Mutations in an antibody Fv against a WGR domain-containing protein

Target, a WGR domain-containing protein from Burkholderiales: MKTNREQPFAVGKYLVSPLSRRIDAGGFAASVSIRSGRGTGTHDRVFRFAASFDTREGALRHAAEQGREWAQRALLA

Starting Fv: VH: QVQLVQSGAEVKKPGASVKVSCKAFGYTFTDYYMHWVRQAPGQGLEWVGWINIKSLMLNYAQKFQGRVTMTRDTSISTAYMELSRLRSDDTAVYYCARAEDPEIAMDIWGQGTMVTVSS VL: DIQMTQSPSSVSASVGDRVTIACRASESVSNKLNWYQQRPGKAPQLLIYAASNLQSGVPSRFSGSGSGTDFTLTINSLQPEDFATYYCQQVDGGIFTFGGGTKLEIK

Folding the sequences together gives this model.
């Protein structure tokens, strides 16, 4: 059974989408997709994390927290 | 005071991997991003990627996706960049550089590590 | 991805001259553009951040201006220690791109 995504959420102009993927070794990888812009100027980027997680929920929570923090800092910069 | 000190020069054959270290002094290592930037002989600067030291969030330049791995060890305040499947056009000086924020300039740079890839 | 065009690629000038180096982005980067100096055989050093702010310790003869797509670095009253290569660098969404560099030679 594949479950790989928590609900996307907005932070200002950014759409933050947490992602997880099962690793063959029995843990989970995390990533976060952050989208901004309009039309042909849309930027979609995926940040990965150099850690593995014991649960899918842990991976998604970390991705969501760090994605929100990144977007908040990027809006202030 | 605040500085970044990198590991020494490396000579590698094509197909090998290299791991460069960058040790931080004089600041709270976990409060910053660490960038890696390379410069081929006689060429300009090329951004490789960054790692958030605290969260381990990564962003690699697309050119290096699949060949670069950035890690860190907070117990010794050291960041690492590993580049695999080396080829001759990977010959460059590799710099680490810190930044406080994901869209802020790189204010402190390491001295550089020469990596030479030759047969 | 945003492309950065830096001009000129090299320039020769005399001590005391005013030199202007240009950097153009293929799309707007607001004020998220930085300038670095690299002396021969040395690591780059930050000169100017966010288009116009001097980094601590940088002499006041350096200035940056511009916004959006067109940016300049100006050196007033050029000094012998300003022999170096200068790079602009932009950031957009956490992706960093350097200009091709401008080599400044002092006569």

The site spanned a target strand carrying Arg45 to Phe49 and a helix carrying His62 to Ala74. In CDR-H2, heavy-chain Leu56 and Leu58 paired their backbones with target Ala50 and Arg48, while heavy-chain Met57 lay against target Phe47, Phe49, Gln66 and Trp70. CDR-H3 rested on the helix, and CDR-L3 reached target Arg45. Residues are numbered sequentially along each chain, not by an antibody scheme. All structures and outcomes here were computed, and none was measured.

1. Heavy-chain P102Y left predicted affinity about level with the starting design and was not kept. The CDR-H3 proline had rested on target Trp70 and Arg73. Tyrosine stayed on Trp70 but exchanged Arg73 for Phe47, and light-chain Gly93 lost its backbone hydrogen bond to target Arg45. The new aromatic contact may have merely offset these losses.

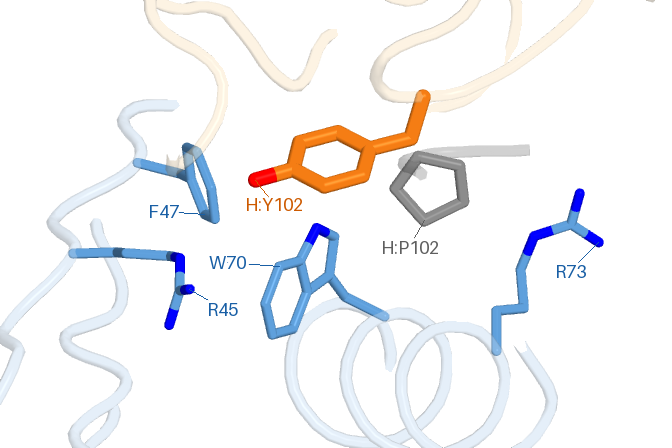
Heavy-chain P102Y, with the old side chain in gray, the new one in orange, and target Arg45, Phe47, Trp70 and Arg73 in blue. Dashes in these pictures mark polar contacts in a single prediction; the description keeps to bonds found in a majority of the models.

2. With light-chain E27S + G93D, predicted affinity was much higher, and this mutant became the best design so far. In CDR-L3, Asp93 kept the glycine's backbone hydrogen bond to target Arg45, added hydrogen bonds to target Tyr14 and Ser36, and lay against Tyr14. In CDR-L1, Glu27 had only grazed target His43, and serine made no lasting contact. The new carboxylate seemed the likelier source of the gain, though the pair did not separate the mutations.

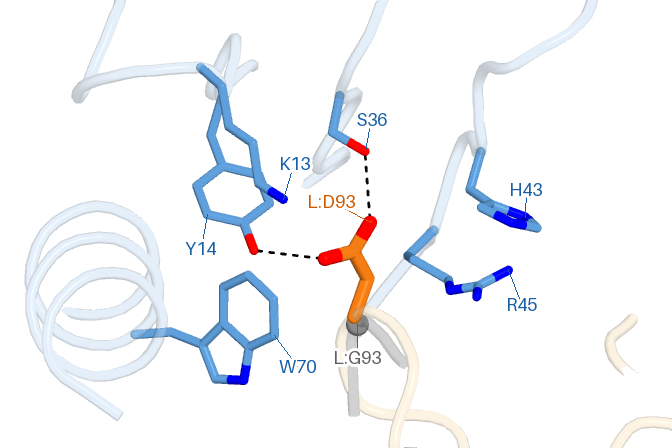
Light-chain G93D with target Tyr14, Ser36, His43 and Arg45.

3. The modelled interface deteriorated with heavy-chain S55D, so serine stayed. This CDR-H2 position still touched target Gln66, but its backbone hydrogen bond to target His62 disappeared. The aspartate also sat near target Glu69, and repulsion between the like charges probably added to the cost.

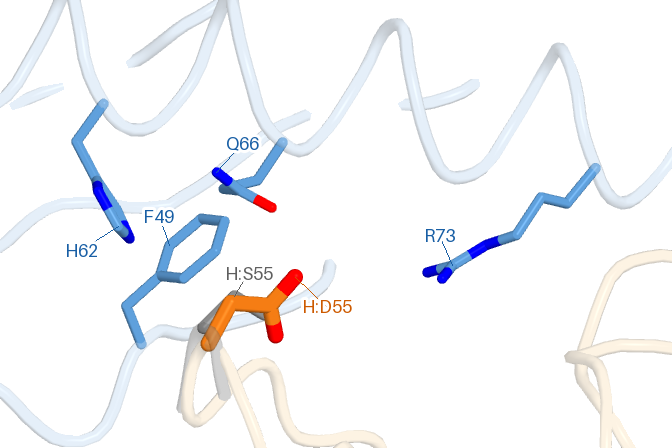
Heavy-chain S55D with target Phe49, His62 and Gln66.

4. Light-chain D93N gave lower predicted affinity and was set aside. Asparagine held the backbone hydrogen bond to target Arg45 and leaned on that residue, but no longer bonded to target Tyr14 or Ser36. Heavy-chain Asp101 gained contact with target Arg73. Because asparagine and aspartate are nearly the same size, the result suggested that the carboxylate mattered, plausibly as the stronger acceptor for hydroxyl groups.

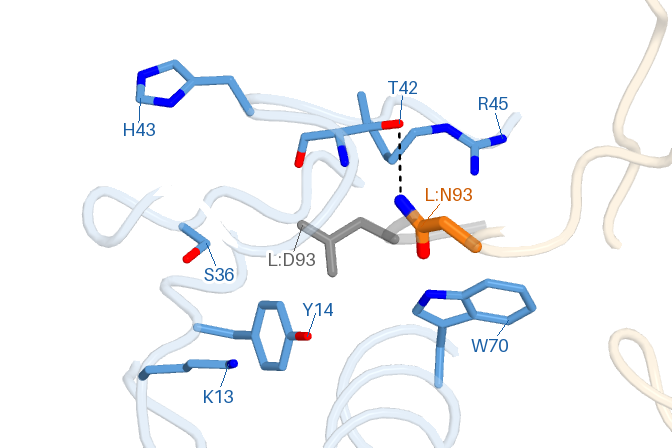
Light-chain D93N with target Tyr14, Ser36, His43 and Arg45.

5. Predicted affinity was much lower for heavy-chain L56W, and leucine was retained. Both residues paired their backbone with target Ala50 and sat against Ala50 and Ala51, so the contacts did not explain the drop. The bulky indole may have been hard to accommodate beside this target loop.

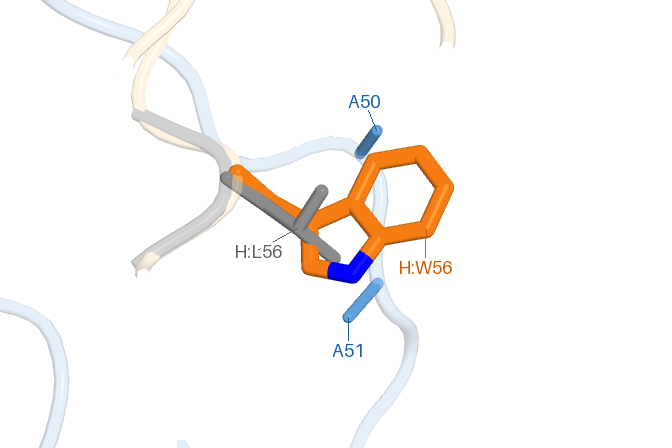
Heavy-chain L56W beside target Ala50 and Ala51.

6. Light-chain D92I + G94V made the modelled interface deteriorate sharply, and neither mutation was kept. Asp92 had formed a salt bridge and a backbone hydrogen bond with target Arg45, while Gly94 had just brushed target Trp70. The mutant could not be placed reliably on the target, leaving its contacts unknown. Removing the charge, restricting the loop with a branched valine, or both could have been responsible.

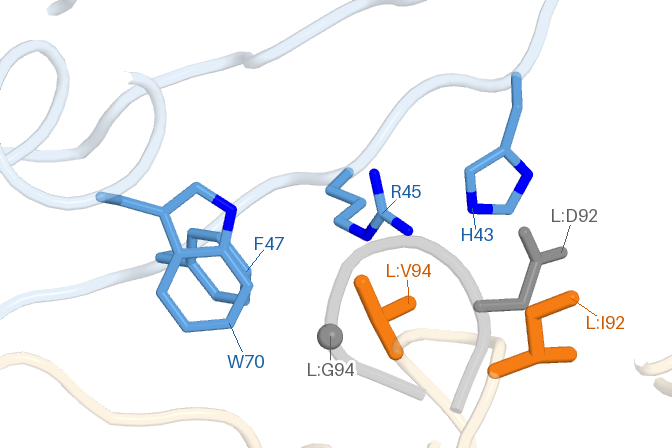
Light-chain D92I + G94V with target His43, Arg45, Phe47 and Trp70.

7. The modelled interface improved greatly with heavy-chain E103N, which was carried forward. In CDR-H3, glutamate had touched target Ala74 and Ala77, whereas asparagine touched only Ala74. Elsewhere, light-chain Asp93 gained a hydrogen bond to target His43 and contact with target Trp70, which heavy-chain Trp50 no longer reached. A shorter, neutral side chain may have suited these alanines better than an unpaired charge and allowed CDR-L3 to settle.

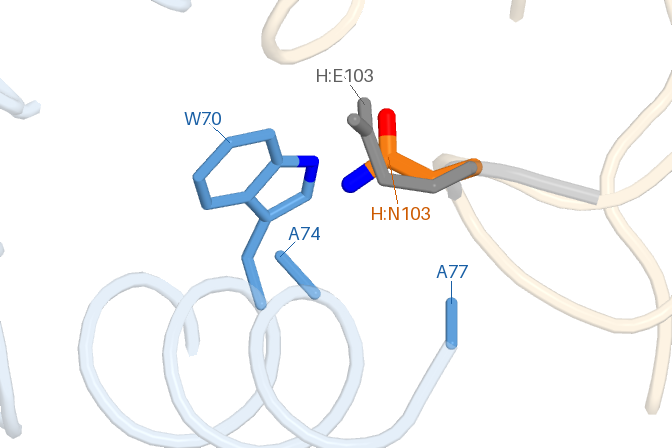
Heavy-chain E103N with target Trp70, Ala74 and Ala77.

8. Heavy-chain D101G brought higher predicted affinity and joined the best design so far. Aspartate had lain against target Arg73 in a salt bridge, and glycine hardly reached it. Its heavy-chain neighbours, however, gained contacts: Glu100 made a backbone hydrogen bond to target Arg73, Pro102 met target Ala74, and Ile104 met target Ala77. Glycine's flexibility may have let CDR-H3 fit the end of the helix well enough to outweigh the lost salt bridge.

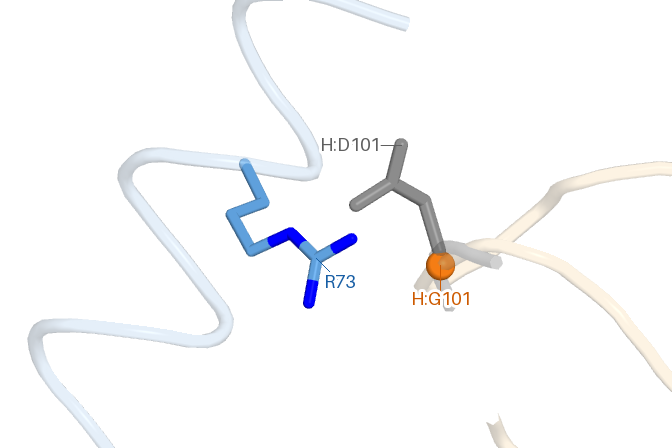
Heavy-chain D101G beside target Arg73.

9. Predicted affinity was essentially unchanged by heavy-chain L58I, so leucine remained. Isoleucine preserved the backbone pairing with target Arg48 and the packing against Arg48 and Ala50. Heavy-chain Met57 picked up target Gln66, while heavy-chain Ile104 left target Ala77. Either aliphatic shape appeared to serve at this strand edge.

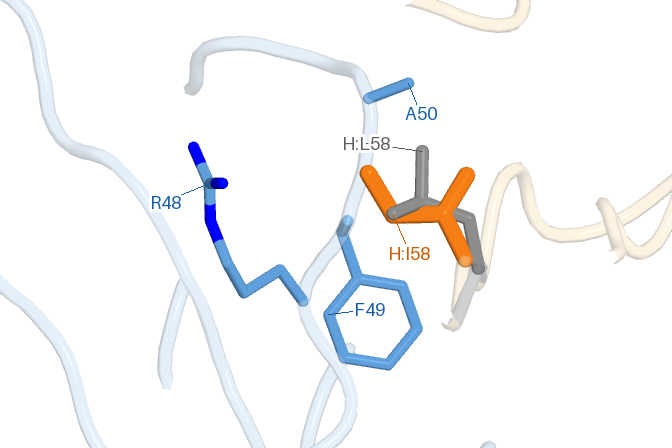
Heavy-chain L58I with target Arg48, Phe49 and Ala50.

10. For heavy-chain W50I + light-chain D93L, predicted affinity was far lower, and the mutant was dropped. Trp50 had packed against target Phe47, but isoleucine found no stable partner. Leu93 touched target Tyr14, His43, Asp44, Arg45 and Trp70, yet lacked the aspartate's hydrogen bonds to Tyr14, His43 and Arg45. A new salt bridge between light-chain Asp1 and target Arg45 did not compensate. The loss could not be divided between the mutations.

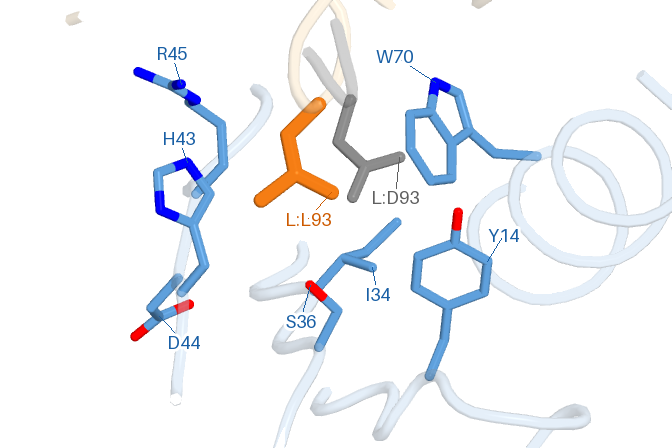
Light-chain D93L with target Tyr14, His43, Asp44, Arg45 and Trp70.

11. Light-chain I95L made little difference to predicted affinity and was not adopted. Both isomers lay against target Arg45, suggesting that the position of the branch mattered little. In the heavy chain, Met57 gained target Gln66, while Pro102 and Ile104 lost target Ala74 and Ala77, respectively.

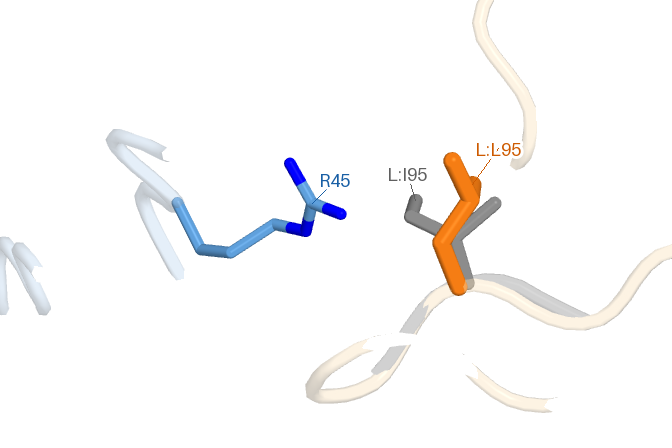
Light-chain I95L beside target Arg45.

12. The modelled interface deteriorated markedly with heavy-chain L58E + N103Y, and both mutations were discarded. Glu58 kept the backbone pairing and contact with target Arg48 but lost leucine's packing on target Ala50. Tyr103 pressed against target Trp70, Ala74 and Ala77, where asparagine had made only glancing contacts. Among other shifts, heavy-chain Pro102 and Ile104 left those alanines, and light-chain Asp92 lost its backbone hydrogen bond to target Arg45. Charge at 58 or bulk at 103 may have been at fault, but neither was tested alone.

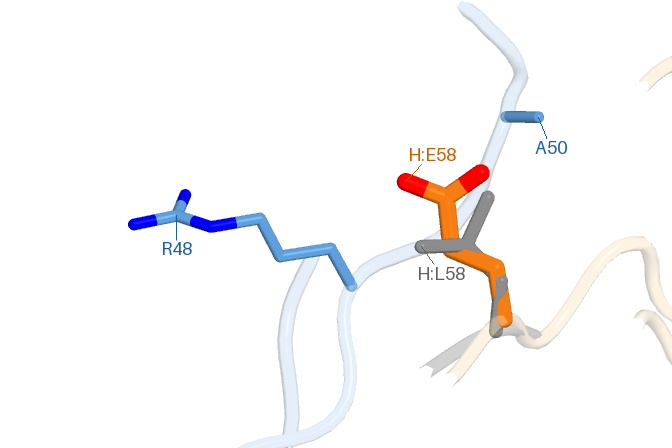
Heavy-chain L58E with target Arg48 and Ala50.

13. Heavy-chain G101D + light-chain D93E had much lower predicted affinity than the best design so far and was not kept. Asp101 again touched target Arg73, while heavy-chain Pro102 came away from Arg73 and Ala74. Glu93 still bonded to target Tyr14 but not to His43 or Arg45, and heavy-chain Leu58 lost its packing on target Arg48. Glutamate may have been too long, although undoing the favorable glycine mutation obscured its share.

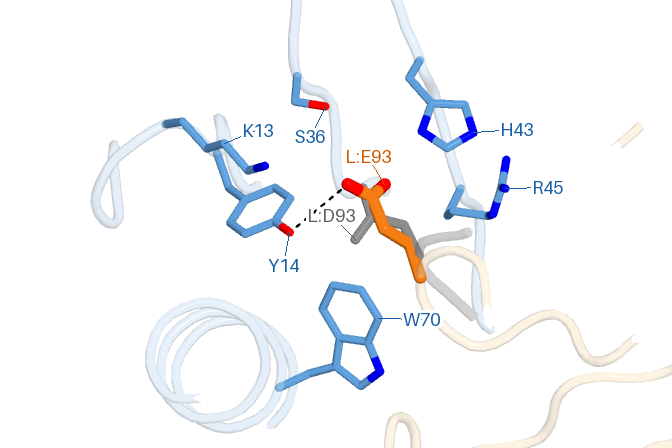
Light-chain D93E with target Tyr14, His43, Arg45 and Trp70.

14. Predicted affinity was lower with light-chain D93K, so aspartate stayed. Lysine kept the backbone hydrogen bond to target Arg45 and stretched along Ser36, His43 and Arg45, but gave up the hydrogen bonds to target Tyr14 and His43. Its ammonium group cannot accept such bonds, and a positive charge beside Arg45 was probably also unfavorable.

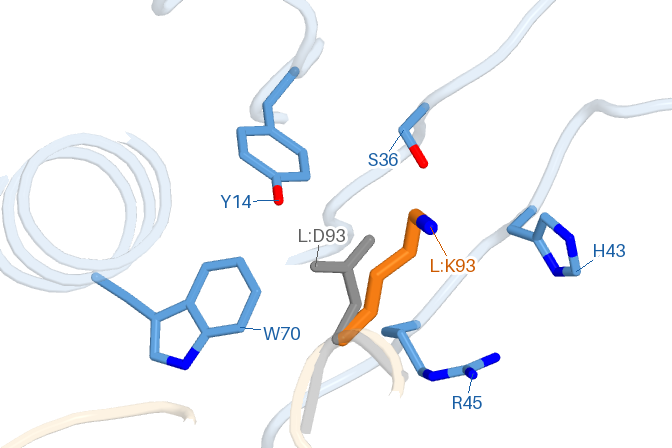
Light-chain D93K with target Tyr14, Ser36, His43 and Arg45.

15. Heavy-chain N52S left the modelled interface about as good as before and was not carried forward. This CDR-H2 asparagine had only skimmed target Glu69, and serine had no persistent contact. Heavy-chain Tyr33 and Met57 gained contacts with target Trp70 and Gln66, respectively, without evident benefit. Position 52 seemed to contribute little directly.

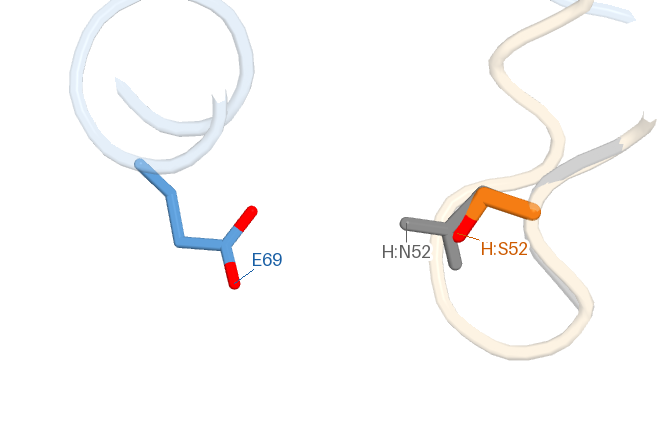
Heavy-chain N52S beside target Glu69.

16. With heavy-chain L56I, predicted affinity held roughly steady, and leucine was kept. Isoleucine maintained the backbone pairing with target Ala50 and extended its packing to Phe49 and Ala51, while heavy-chain Pro102 and Ile104 lost target Ala74 and Ala77. The position apparently accepted a side chain of leucine's size far more readily than tryptophan.

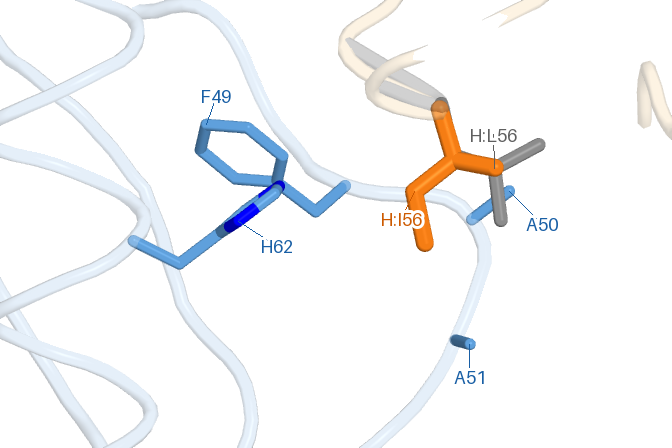
Heavy-chain L56I with target Phe49, Ala50, Ala51 and His62.

17. Light-chain D93W caused the modelled interface to deteriorate severely and was rejected. Tryptophan spread across target Tyr14, Ile34, Arg35, Ser36, His43 and Arg45 and kept the backbone hydrogen bond to Arg45. The hydrogen bonds to Tyr14 and His43 vanished, as did the contacts of heavy-chain Pro102 with target Ala74 and heavy-chain Ile104 with target Ala77. Broader packing seemed a poor substitute for aspartate's polar fit.

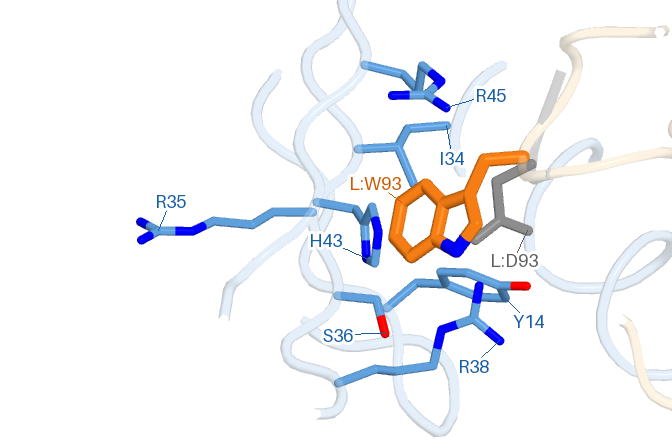
Light-chain D93W with target Tyr14, Ile34, Arg35, Ser36, His43 and Arg45.

The best design overall combined heavy-chain D101G + E103N with light-chain E27S + G93D. Its interface was modelled with confidence, and its predicted affinity was much higher than that of the starting Fv.

Final Fv: VH: QVQLVQSGAEVKKPGASVKVSCKAFGYTFTDYYMHWVRQAPGQGLEWVGWINIKSLMLNYAQKFQGRVTMTRDTSISTAYMELSRLRSDDTAVYYCARAEGPNIAMDIWGQGTMVTVSS VL: DIQMTQSPSSVSASVGDRVTIACRASSSVSNKLNWYQQRPGKAPQLLIYAASNLQSGVPSRFSGSGSGTDFTLTINSLQPEDFATYYCQQVDDGIFTFGGGTKLEIK

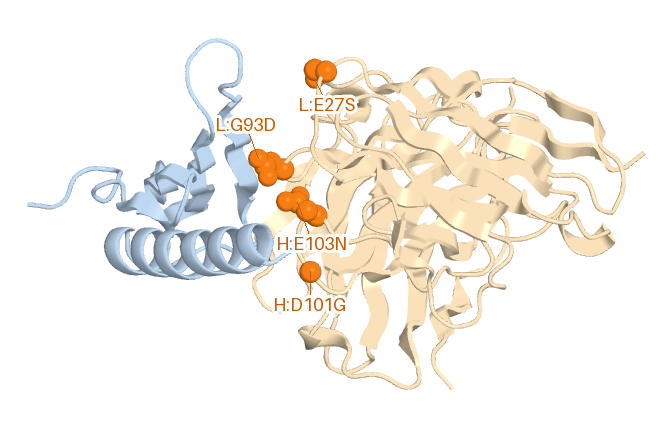
The whole final complex, with the target in pale blue, the binder in pale orange, and side chains that differ from the start as orange spheres.

Against this target, the predictions favored a short, acidic side chain at light-chain 93, where aspartate hydrogen-bonded to target Tyr14 and His43 and had a backbone bond to Arg45. Asparagine, lysine and tryptophan each fared worse, as did paired mutations that included leucine or glutamate there. Light-chain Asp92 supplied a salt bridge to target Arg45, and replacing it and Gly94 together with branched hydrophobic residues was strongly disfavored. Light-chain 95 accepted isoleucine or leucine.

Along the target strand, the favored designs paired backbones through heavy-chain 56 and 58, with leucine or isoleucine at either position. Heavy-chain Trp50, Met57 and Asn59 covered target Phe47, although none was varied alone. At the helix, the predictions preferred glycine at heavy-chain 101 and neutral asparagine at 103 to acidic residues, with Pro102 between them resting on target Trp70, Arg73 and Ala74. They argued against aspartate at heavy-chain 55 near target Glu69, tryptophan at heavy-chain 56, and the combination of heavy-chain Glu58 and Tyr103.